# Mutating a minibinder against 6-carboxy-5,6,7,8-tetrahydropterin synthase

The target is bacterial 6-carboxy-5,6,7,8-tetrahydropterin synthase.

Target sequence: MSHIAFDDDVYVATMHRADAPSGRTARFHMRKLFDELPCCHRSWANLGKRFFLHGCERAFEVEFACAETELGTGLVVDGSAVGEIRSALRYQFDHTTLIAADDPQRDLFELLAERGVVDLRIMENTGMEGSAAWAFETAERIVALATGGRVWVSRIEARESRNNVVTLTAGPVTAGGWA

Starting binder sequence: GDEEFERMYEEGVAELRIMLRAYRRRTKDPEEAAELERAAFERLRELREKFRGDPDRFYLAILRLERQVSDRA

Predicted starting complex, target first:
Amino acid sequence: MSHIAFDDDVYVATMHRADAPSGRTARFHMRKLFDELPCCHRSWANLGKRFFLHGCERAFEVEFACAETELGTGLVVDGSAVGEIRSALRYQFDHTTLIAADDPQRDLFELLAERGVVDLRIMENTGMEGSAAWAFETAERIVALATGGRVWVSRIEARESRNNVVTLTAGPVTAGGWA
Amino acid sequence: GDEEFERMYEEGVAELRIMLRAYRRRTKDPEEAAELERAAFERLRELREKFRGDPDRFYLAILRLERQVSDRA
């Protein structure tokens, strides 16, 4: 019987990124917008209307930074890494239901997922702050591994509407400091 | 550290279980669903051993596996 196989080795041969000094010097910045990510969530501790499950369209503007562009191509970051980020963000936020890991009604939403009513994602924080952190962590890992540490994420701007924006800025980089 | 690595594994198990239970309930081919479940958890255990001590690669490998399972289910 033939078995189902999964691909996952894109980064196996990539060297670990070199440790950068604190306060890495960036000479190049590039921004990419990832939008059209409709999802729903609730803020279970909220005393107002955000307590209820509600929809929004998420968008993330990711800023990449590096001291030097890639030898040969001259690019900050190539399309393969950008494509991986786009796929990860679509998986997490495109037509999904976001429920906090500590939501008292988590078992109800797991039942809805089991019944095929929602495409469930469990997160520490389902708001824009938590989504910005998720997107930062994921994009940073993708570009750092793809470029051997030459590129990092310096900033993410997360939106659920024109007026509701959260910005997450990279701090000094240390071993194990990604969150 | 080791606590973060084990949390990633436990979260991966939980997410895969949710998706695979949902698929099992709606599929008209229960043998394929059982095979997908077996293959997905076997792969997760392989990734845990392959990327032991490398949480950044493990994180991305789990995410990629979750995407692949989601696409098939």

Every binding outcome here is computed from predicted structures, and neither the structures nor the outcomes are measured.

## Helix 3 and the target helices it faces

When introduced into the starting binder, our first reference, Y59R is predicted to impair binding. Y59 sits on binder helix 3, where it hydrogen bonds to target T138 and lies against target T138 and R141. Arginine still touches R141, but it gives up T138 and brings two positive charges together. The lost contacts and the repulsion probably both contribute, so the tyrosine stays.

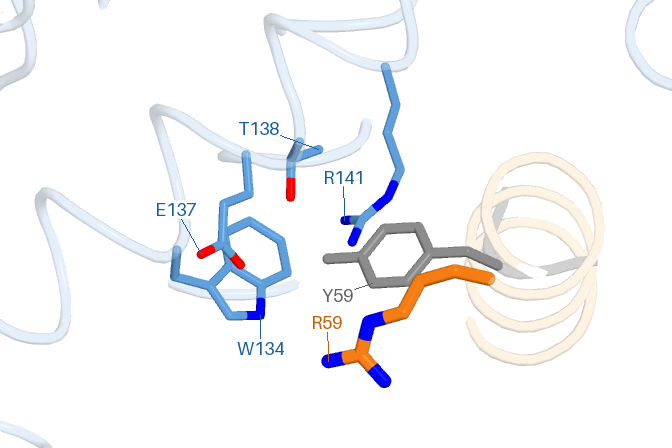
Y59R beside target W134, E137, T138 and R141, with the old side chain in gray, the new one in orange and target residues in blue. Here and below, any dashes link polar atoms that lie close in one sampled model; the text counts only contacts that most of the models share.

The D56R mutant is expected to bind far less strongly than the reference. D56, a turn earlier on binder helix 3, rests against target R141 and forms a salt bridge with it, whereas the new arginine hardly reaches it. Reversing the charge removes the attraction, and together with Y59R this suggests that R141 makes a poor neighbor for added positive charge.

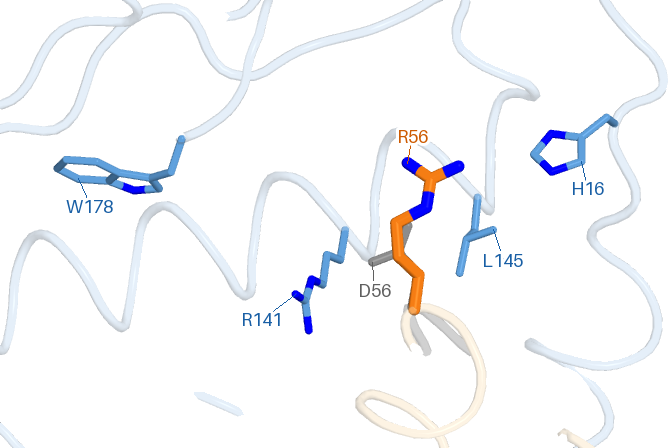
D56R with target H16, R141, L145 and W178.

R67M appears beneficial to predicted binding. Further along helix 3, binder R67 forms a salt bridge with target E84 while leaning on target S87 and Y91. Methionine gives up the bridge, keeps the other contacts and adds target A88, and binder R64 gains a hydrogen bond to the backbone of target D8. A flexible nonpolar side chain seems to suit the alanine and aromatic ring here well enough to outweigh a lost ion pair. This mutant becomes the reference.

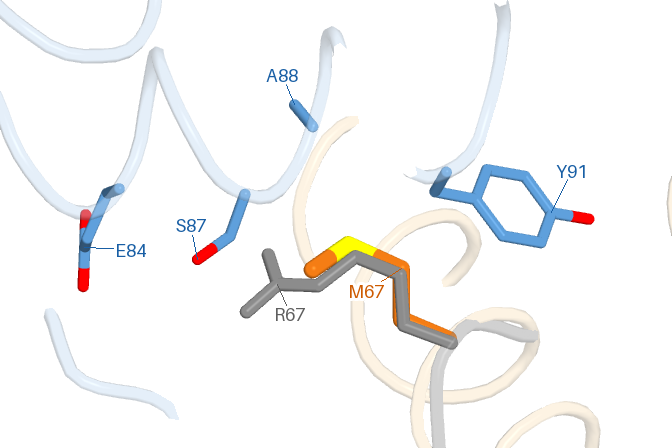
R67M with target E84, S87, A88 and Y91.

## Around target E114 and the N-terminal loop

With A22W and A61K on the binder, predicted binding is far below the reference. On binder helix 1, A22 fits against target E114, while tryptophan lies against target R115 and G116 instead. On helix 3, position 61 only grazes the target's acidic N-terminal loop as either alanine or lysine. Binder R43 and K50 also lose their salt bridges to target D9, and binder R64 loses its new hydrogen bond. The extra bulk may disturb how the binder sits, but this pair cannot tell us which mutation is responsible.

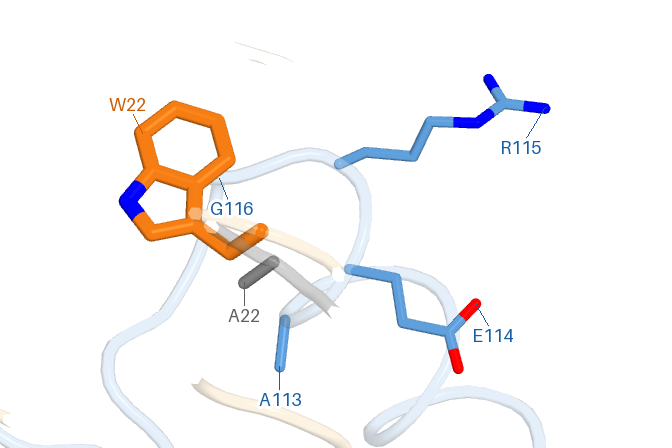
A22W with target A113, E114, R115 and G116.

Introducing K50W is predicted to impair binding severely. K50, on binder helix 2, forms a salt bridge with target D9. Tryptophan instead settles against target V10, Y11 and T14, and the whole binder shifts. Some contacts appear, including a bridge from binder D56 to target R17, but binder R21 and A22 leave target E114 and binder E35 leaves target I4. The ring's new packing apparently cannot pay for the lost charge pair and the displacement.

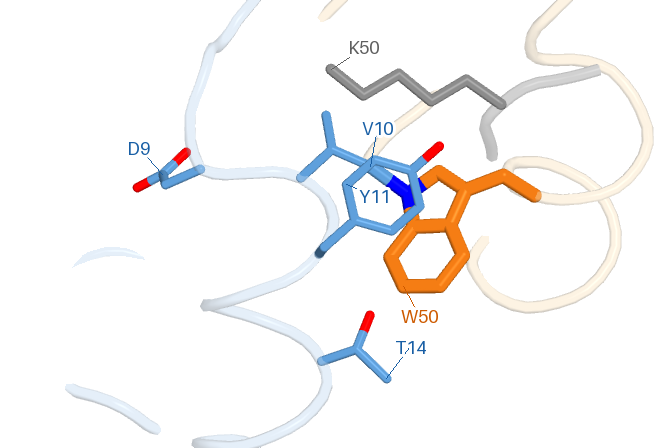
K50W with target D9, V10, Y11 and T14.

The mutant carrying R57Y and L60I, both on helix 3, is computed to bind less strongly than the reference. Binder R57 hydrogen bonds to the backbone of target M15 and touches target M15 and L145; tyrosine touches target A13 and L145 without that bond. Isoleucine at 60 keeps target R141 but trades target Y11 and I142 for L145. The bridge from binder K50 to target D9 also goes. A looser hold on the loop is a plausible cause, though the two mutations are not separated here.

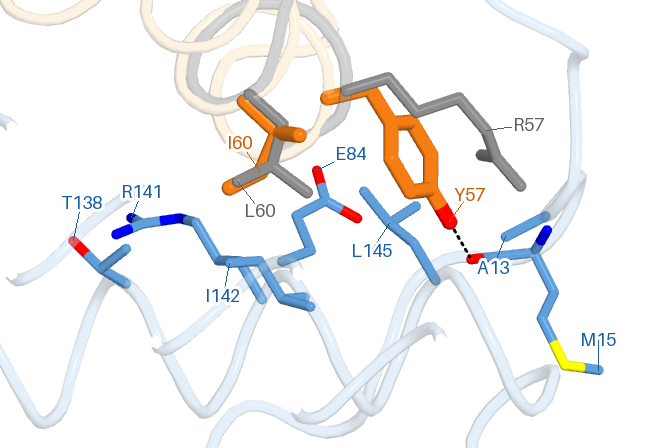
R57Y and L60I with target A13, M15, E84, T138, R141, I142 and L145.

A22L appears strongly detrimental to modelled binding. Where the binder's alanine sits snugly against target E114, leucine only brushes target A113, E114 and G116. This time the mutation is alone, so the loss belongs to position 22. A small side chain probably lets helix 1 approach closely, which would also fit the result with tryptophan.

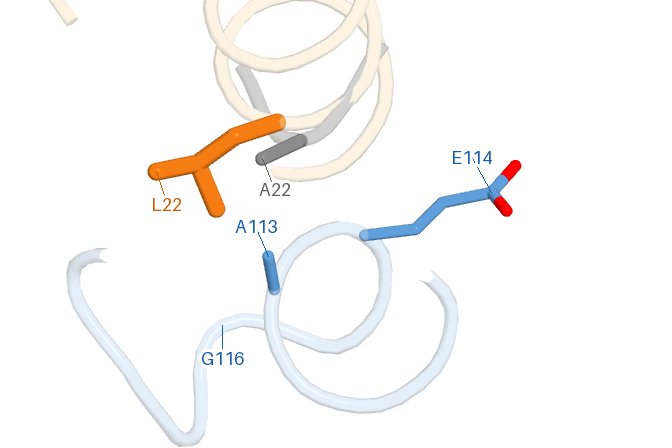
A22L with target A113, E114 and G116.

With I18V and Q68L on the binder, predicted binding is down from the reference. I18, on helix 1, contacts target E110 and L120, while the shorter valine scarcely reaches the surface. Q68, on helix 3, lies against target F6 and D7 and hydrogen bonds to the D7 backbone. Leucine has no amide to make that bond and keeps only F6. Both salt bridges to target D9 disappear as well. Either mutation could explain the drop, and the reference still carries only R67M.

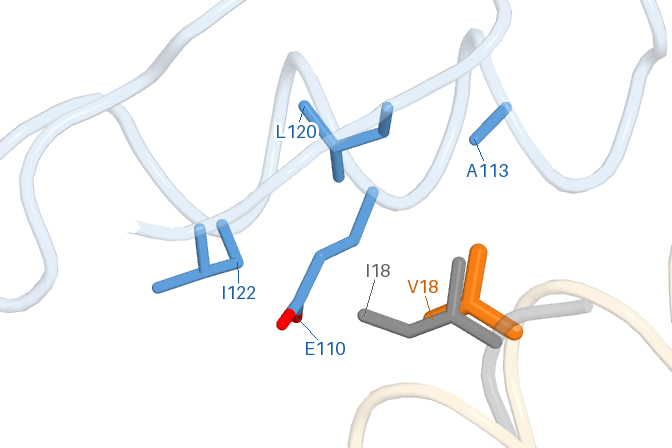
I18V with target E110, A113, L120 and I122.

## Helix 1 along the target strand

Placed in this binder, E15Q is predicted to improve binding. In the reference, E15 on helix 1 makes only glancing contact with target I122. Glutamine hydrogen bonds to the backbone of target L120 and I122 and rests against target R121. Its amide can both donate and accept hydrogen bonds, which likely suits an exposed strand backbone better than a carboxylate that only accepts. Binder I18 also gains contact with target I122, although binder R21 and A22 come away from target E114. E15Q joins R67M in the reference.

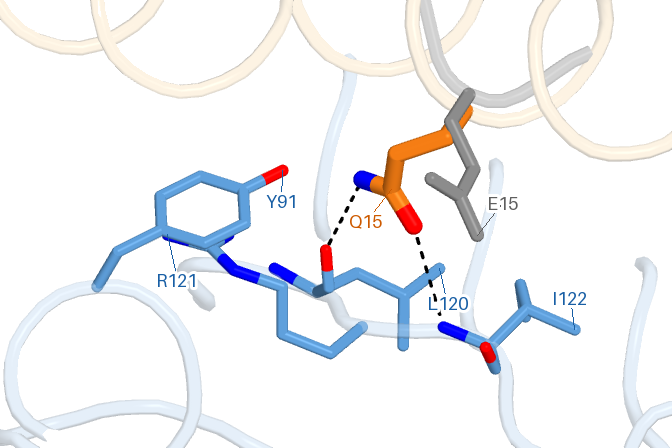
E15Q with target Y91, L120, R121 and I122.

The R7K mutant is expected to bind about as strongly as the reference. R7, early in binder helix 1, has no consistent partner on the target, while lysine forms a salt bridge with target E124. An ion pair at the rim may gain little over leaving both charges in water. The mutation is not kept.

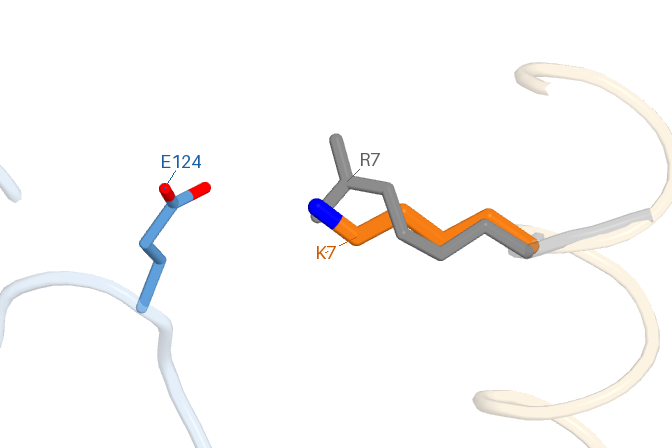
R7K with target E124.

## Packing around target Y91, F6 and R141

E66Y appears detrimental to predicted binding. On binder helix 3, E66 both touches target Y91 and hydrogen bonds to it. The new tyrosine keeps the contact without the bond, and neighboring binder M67 loses target A88. Pairing two aromatic rings seems to be worth less here than the polar interaction it replaces.

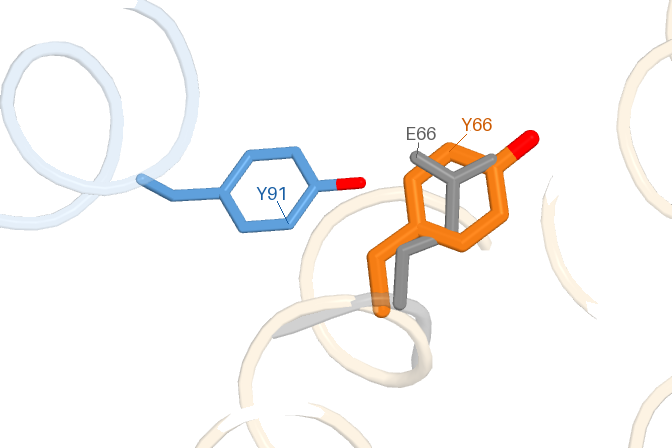
E66Y with target Y91.

With L65F on the binder, computed binding falls below the reference. L65, on helix 3, is one of several binder residues surrounding target F6. Phenylalanine makes no lasting target contact, and on binder helix 2, A39 loses target I4 and A40 loses target F6. The larger, stiffer side chain may distort the groove between helices 2 and 3 that holds the target's loop.

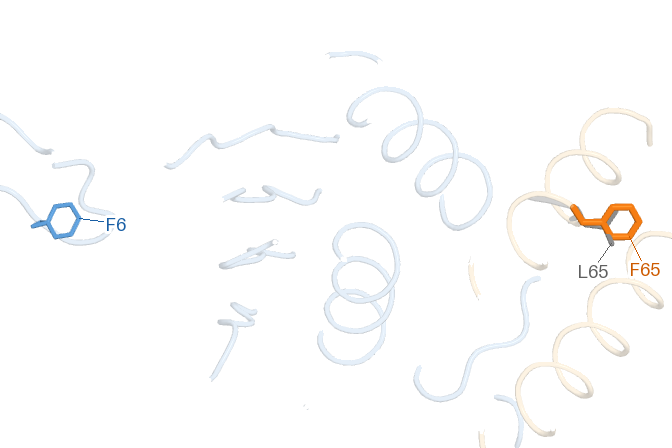
L65F with target F6.

Introduced together, I18V and L60M are predicted to impair binding. Valine on helix 1 keeps target E110 and L120 but loses target I122. Methionine on helix 3 touches target R141, I142 and L145, just as leucine does, although binder R57 loses its hold on target A13 and T14. Both mutants containing I18V fare worse, which casts suspicion on the shorter side chain, but neither tests it alone.

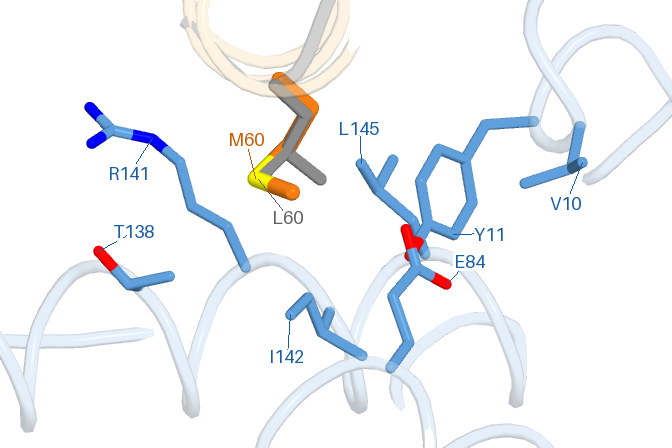
L60M with target V10, Y11, E84, T138, R141, I142 and L145.

The L60V mutant is modelled to bind about as well as the reference. Valine keeps target R141 and L145 and no longer reaches target I142. Binder R57 again loses its backbone hydrogen bond to target A13 and its contact with target T14, so those losses alone probably do not explain the previous result. Position 60 seems to tolerate a smaller nonpolar residue, but the reference keeps leucine.

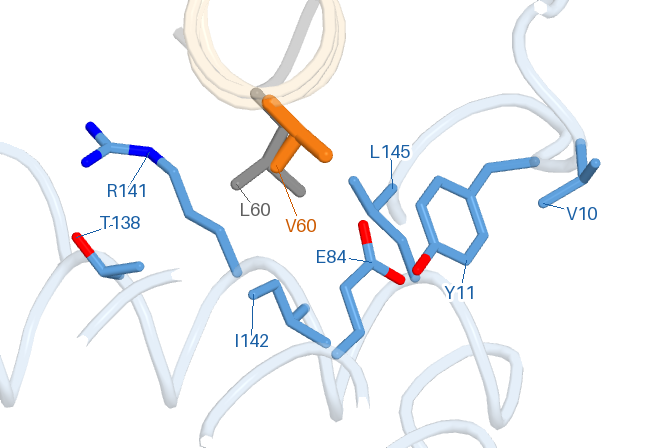
L60V with target V10, Y11, E84, T138, R141, I142 and L145.

M67W appears harmful to binding in the prediction. Tryptophan meets the same target residues as the binder's methionine, S87, A88 and Y91, and the one contact lost is between binder R57 and target T14. The contacts do not explain the drop. Perhaps methionine adapts to this patch better than a broad, rigid ring does.

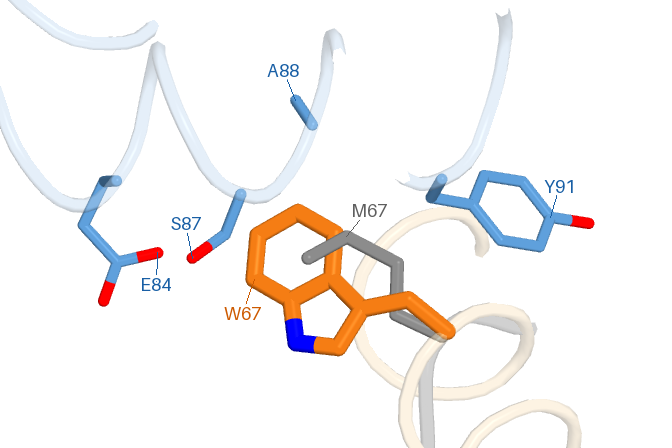
M67W with target E84, S87, A88 and Y91.

## Charged patches at target D8, D119 and R115

With R43K and S70H on the binder, predicted binding is up on the reference. On helix 2, lysine does what R43 does, lying against target F6 and forming a salt bridge with target D8. On helix 3, histidine keeps the serine's contact with target Y91 and reaches further to hydrogen bond with target D119 and R121. Binder K50 gains a bridge to target D8 and binder F51 meets target V10, though binder E46 now sits near the like charge of D8. The histidine's bonds are a tempting explanation, but the credit cannot be divided. Both mutations enter the reference.

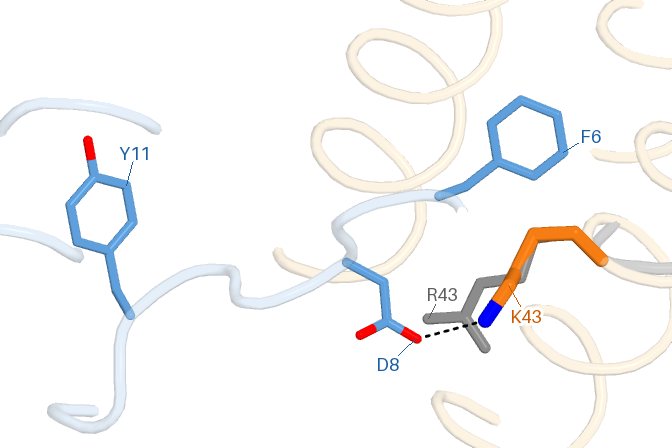
R43K with target F6, D8 and Y11.

Added to this binder, R25H has essentially no predicted effect on binding. R25, on helix 1, touches target E114 and R115, with its charge close to that of R115. Histidine keeps both contacts and removes the charge clash. That repulsion may cost little at the edge of the interface, and the reference keeps R25.

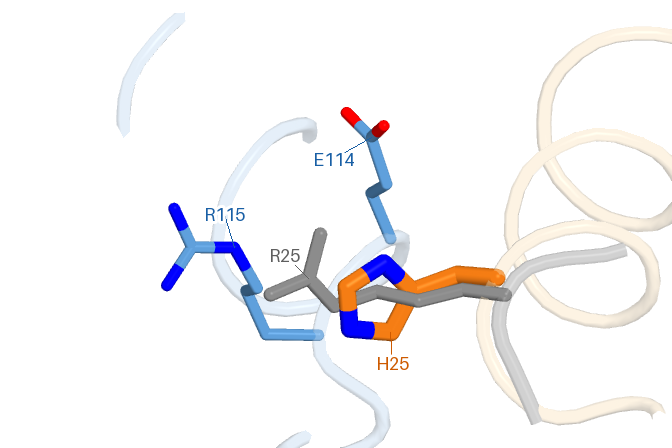
R25H with target E114 and R115.

## The interface as a whole

The best design carries E15Q, R43K, R67M and S70H. It is predicted to bind far better than the starting binder, and its interface is modelled with confidence.

Final binder sequence: GDEEFERMYEEGVAQLRIMLRAYRRRTKDPEEAAELERAAFEKLRELREKFRGDPDRFYLAILRLEMQVHDRA

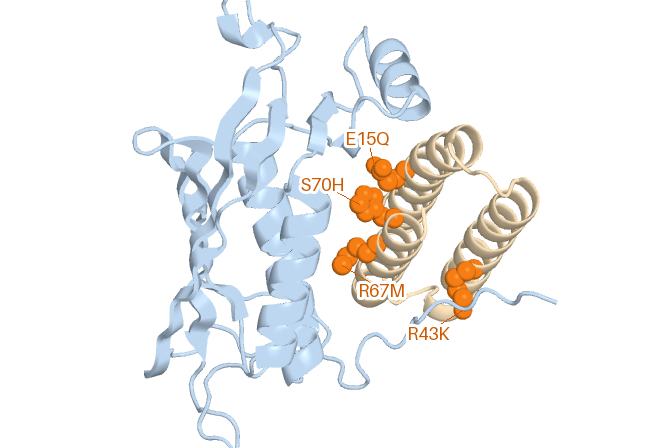
The final complex, with the target in pale blue, the binder in pale orange and the side chains that differ from the start as orange spheres.

The predictions favor a binder whose helix 3 carries much of the interface. Near target R141 and T138, that means an acid at binder position 56, a hydrogen-bonding tyrosine at 59 and an aliphatic residue such as leucine or valine at 60. Around target Y91, they favor glutamate at binder position 66 and a flexible nonpolar methionine at 67. Histidine at 70, tested only alongside R43K, extends that patch to target D119 and R121.

On binder helix 1, the models prefer an amide at 15 for the target strand's backbone, a small residue at 22 and probably isoleucine at 18. For the target's N-terminal loop, they favor leucine at binder position 65 against target F6, with positive side chains at binder positions 43 and 50 facing the loop's aspartates. Binder R57 and Q68 add backbone hydrogen bonds that are probably worth keeping.

The changes to avoid, according to these predictions, are positive charge at binder positions 56 and 59, extra bulk at 22, and aromatic rings at 50, 65, 66 and 67. Adjusting the rim at binder positions 7 and 25 makes little computed difference.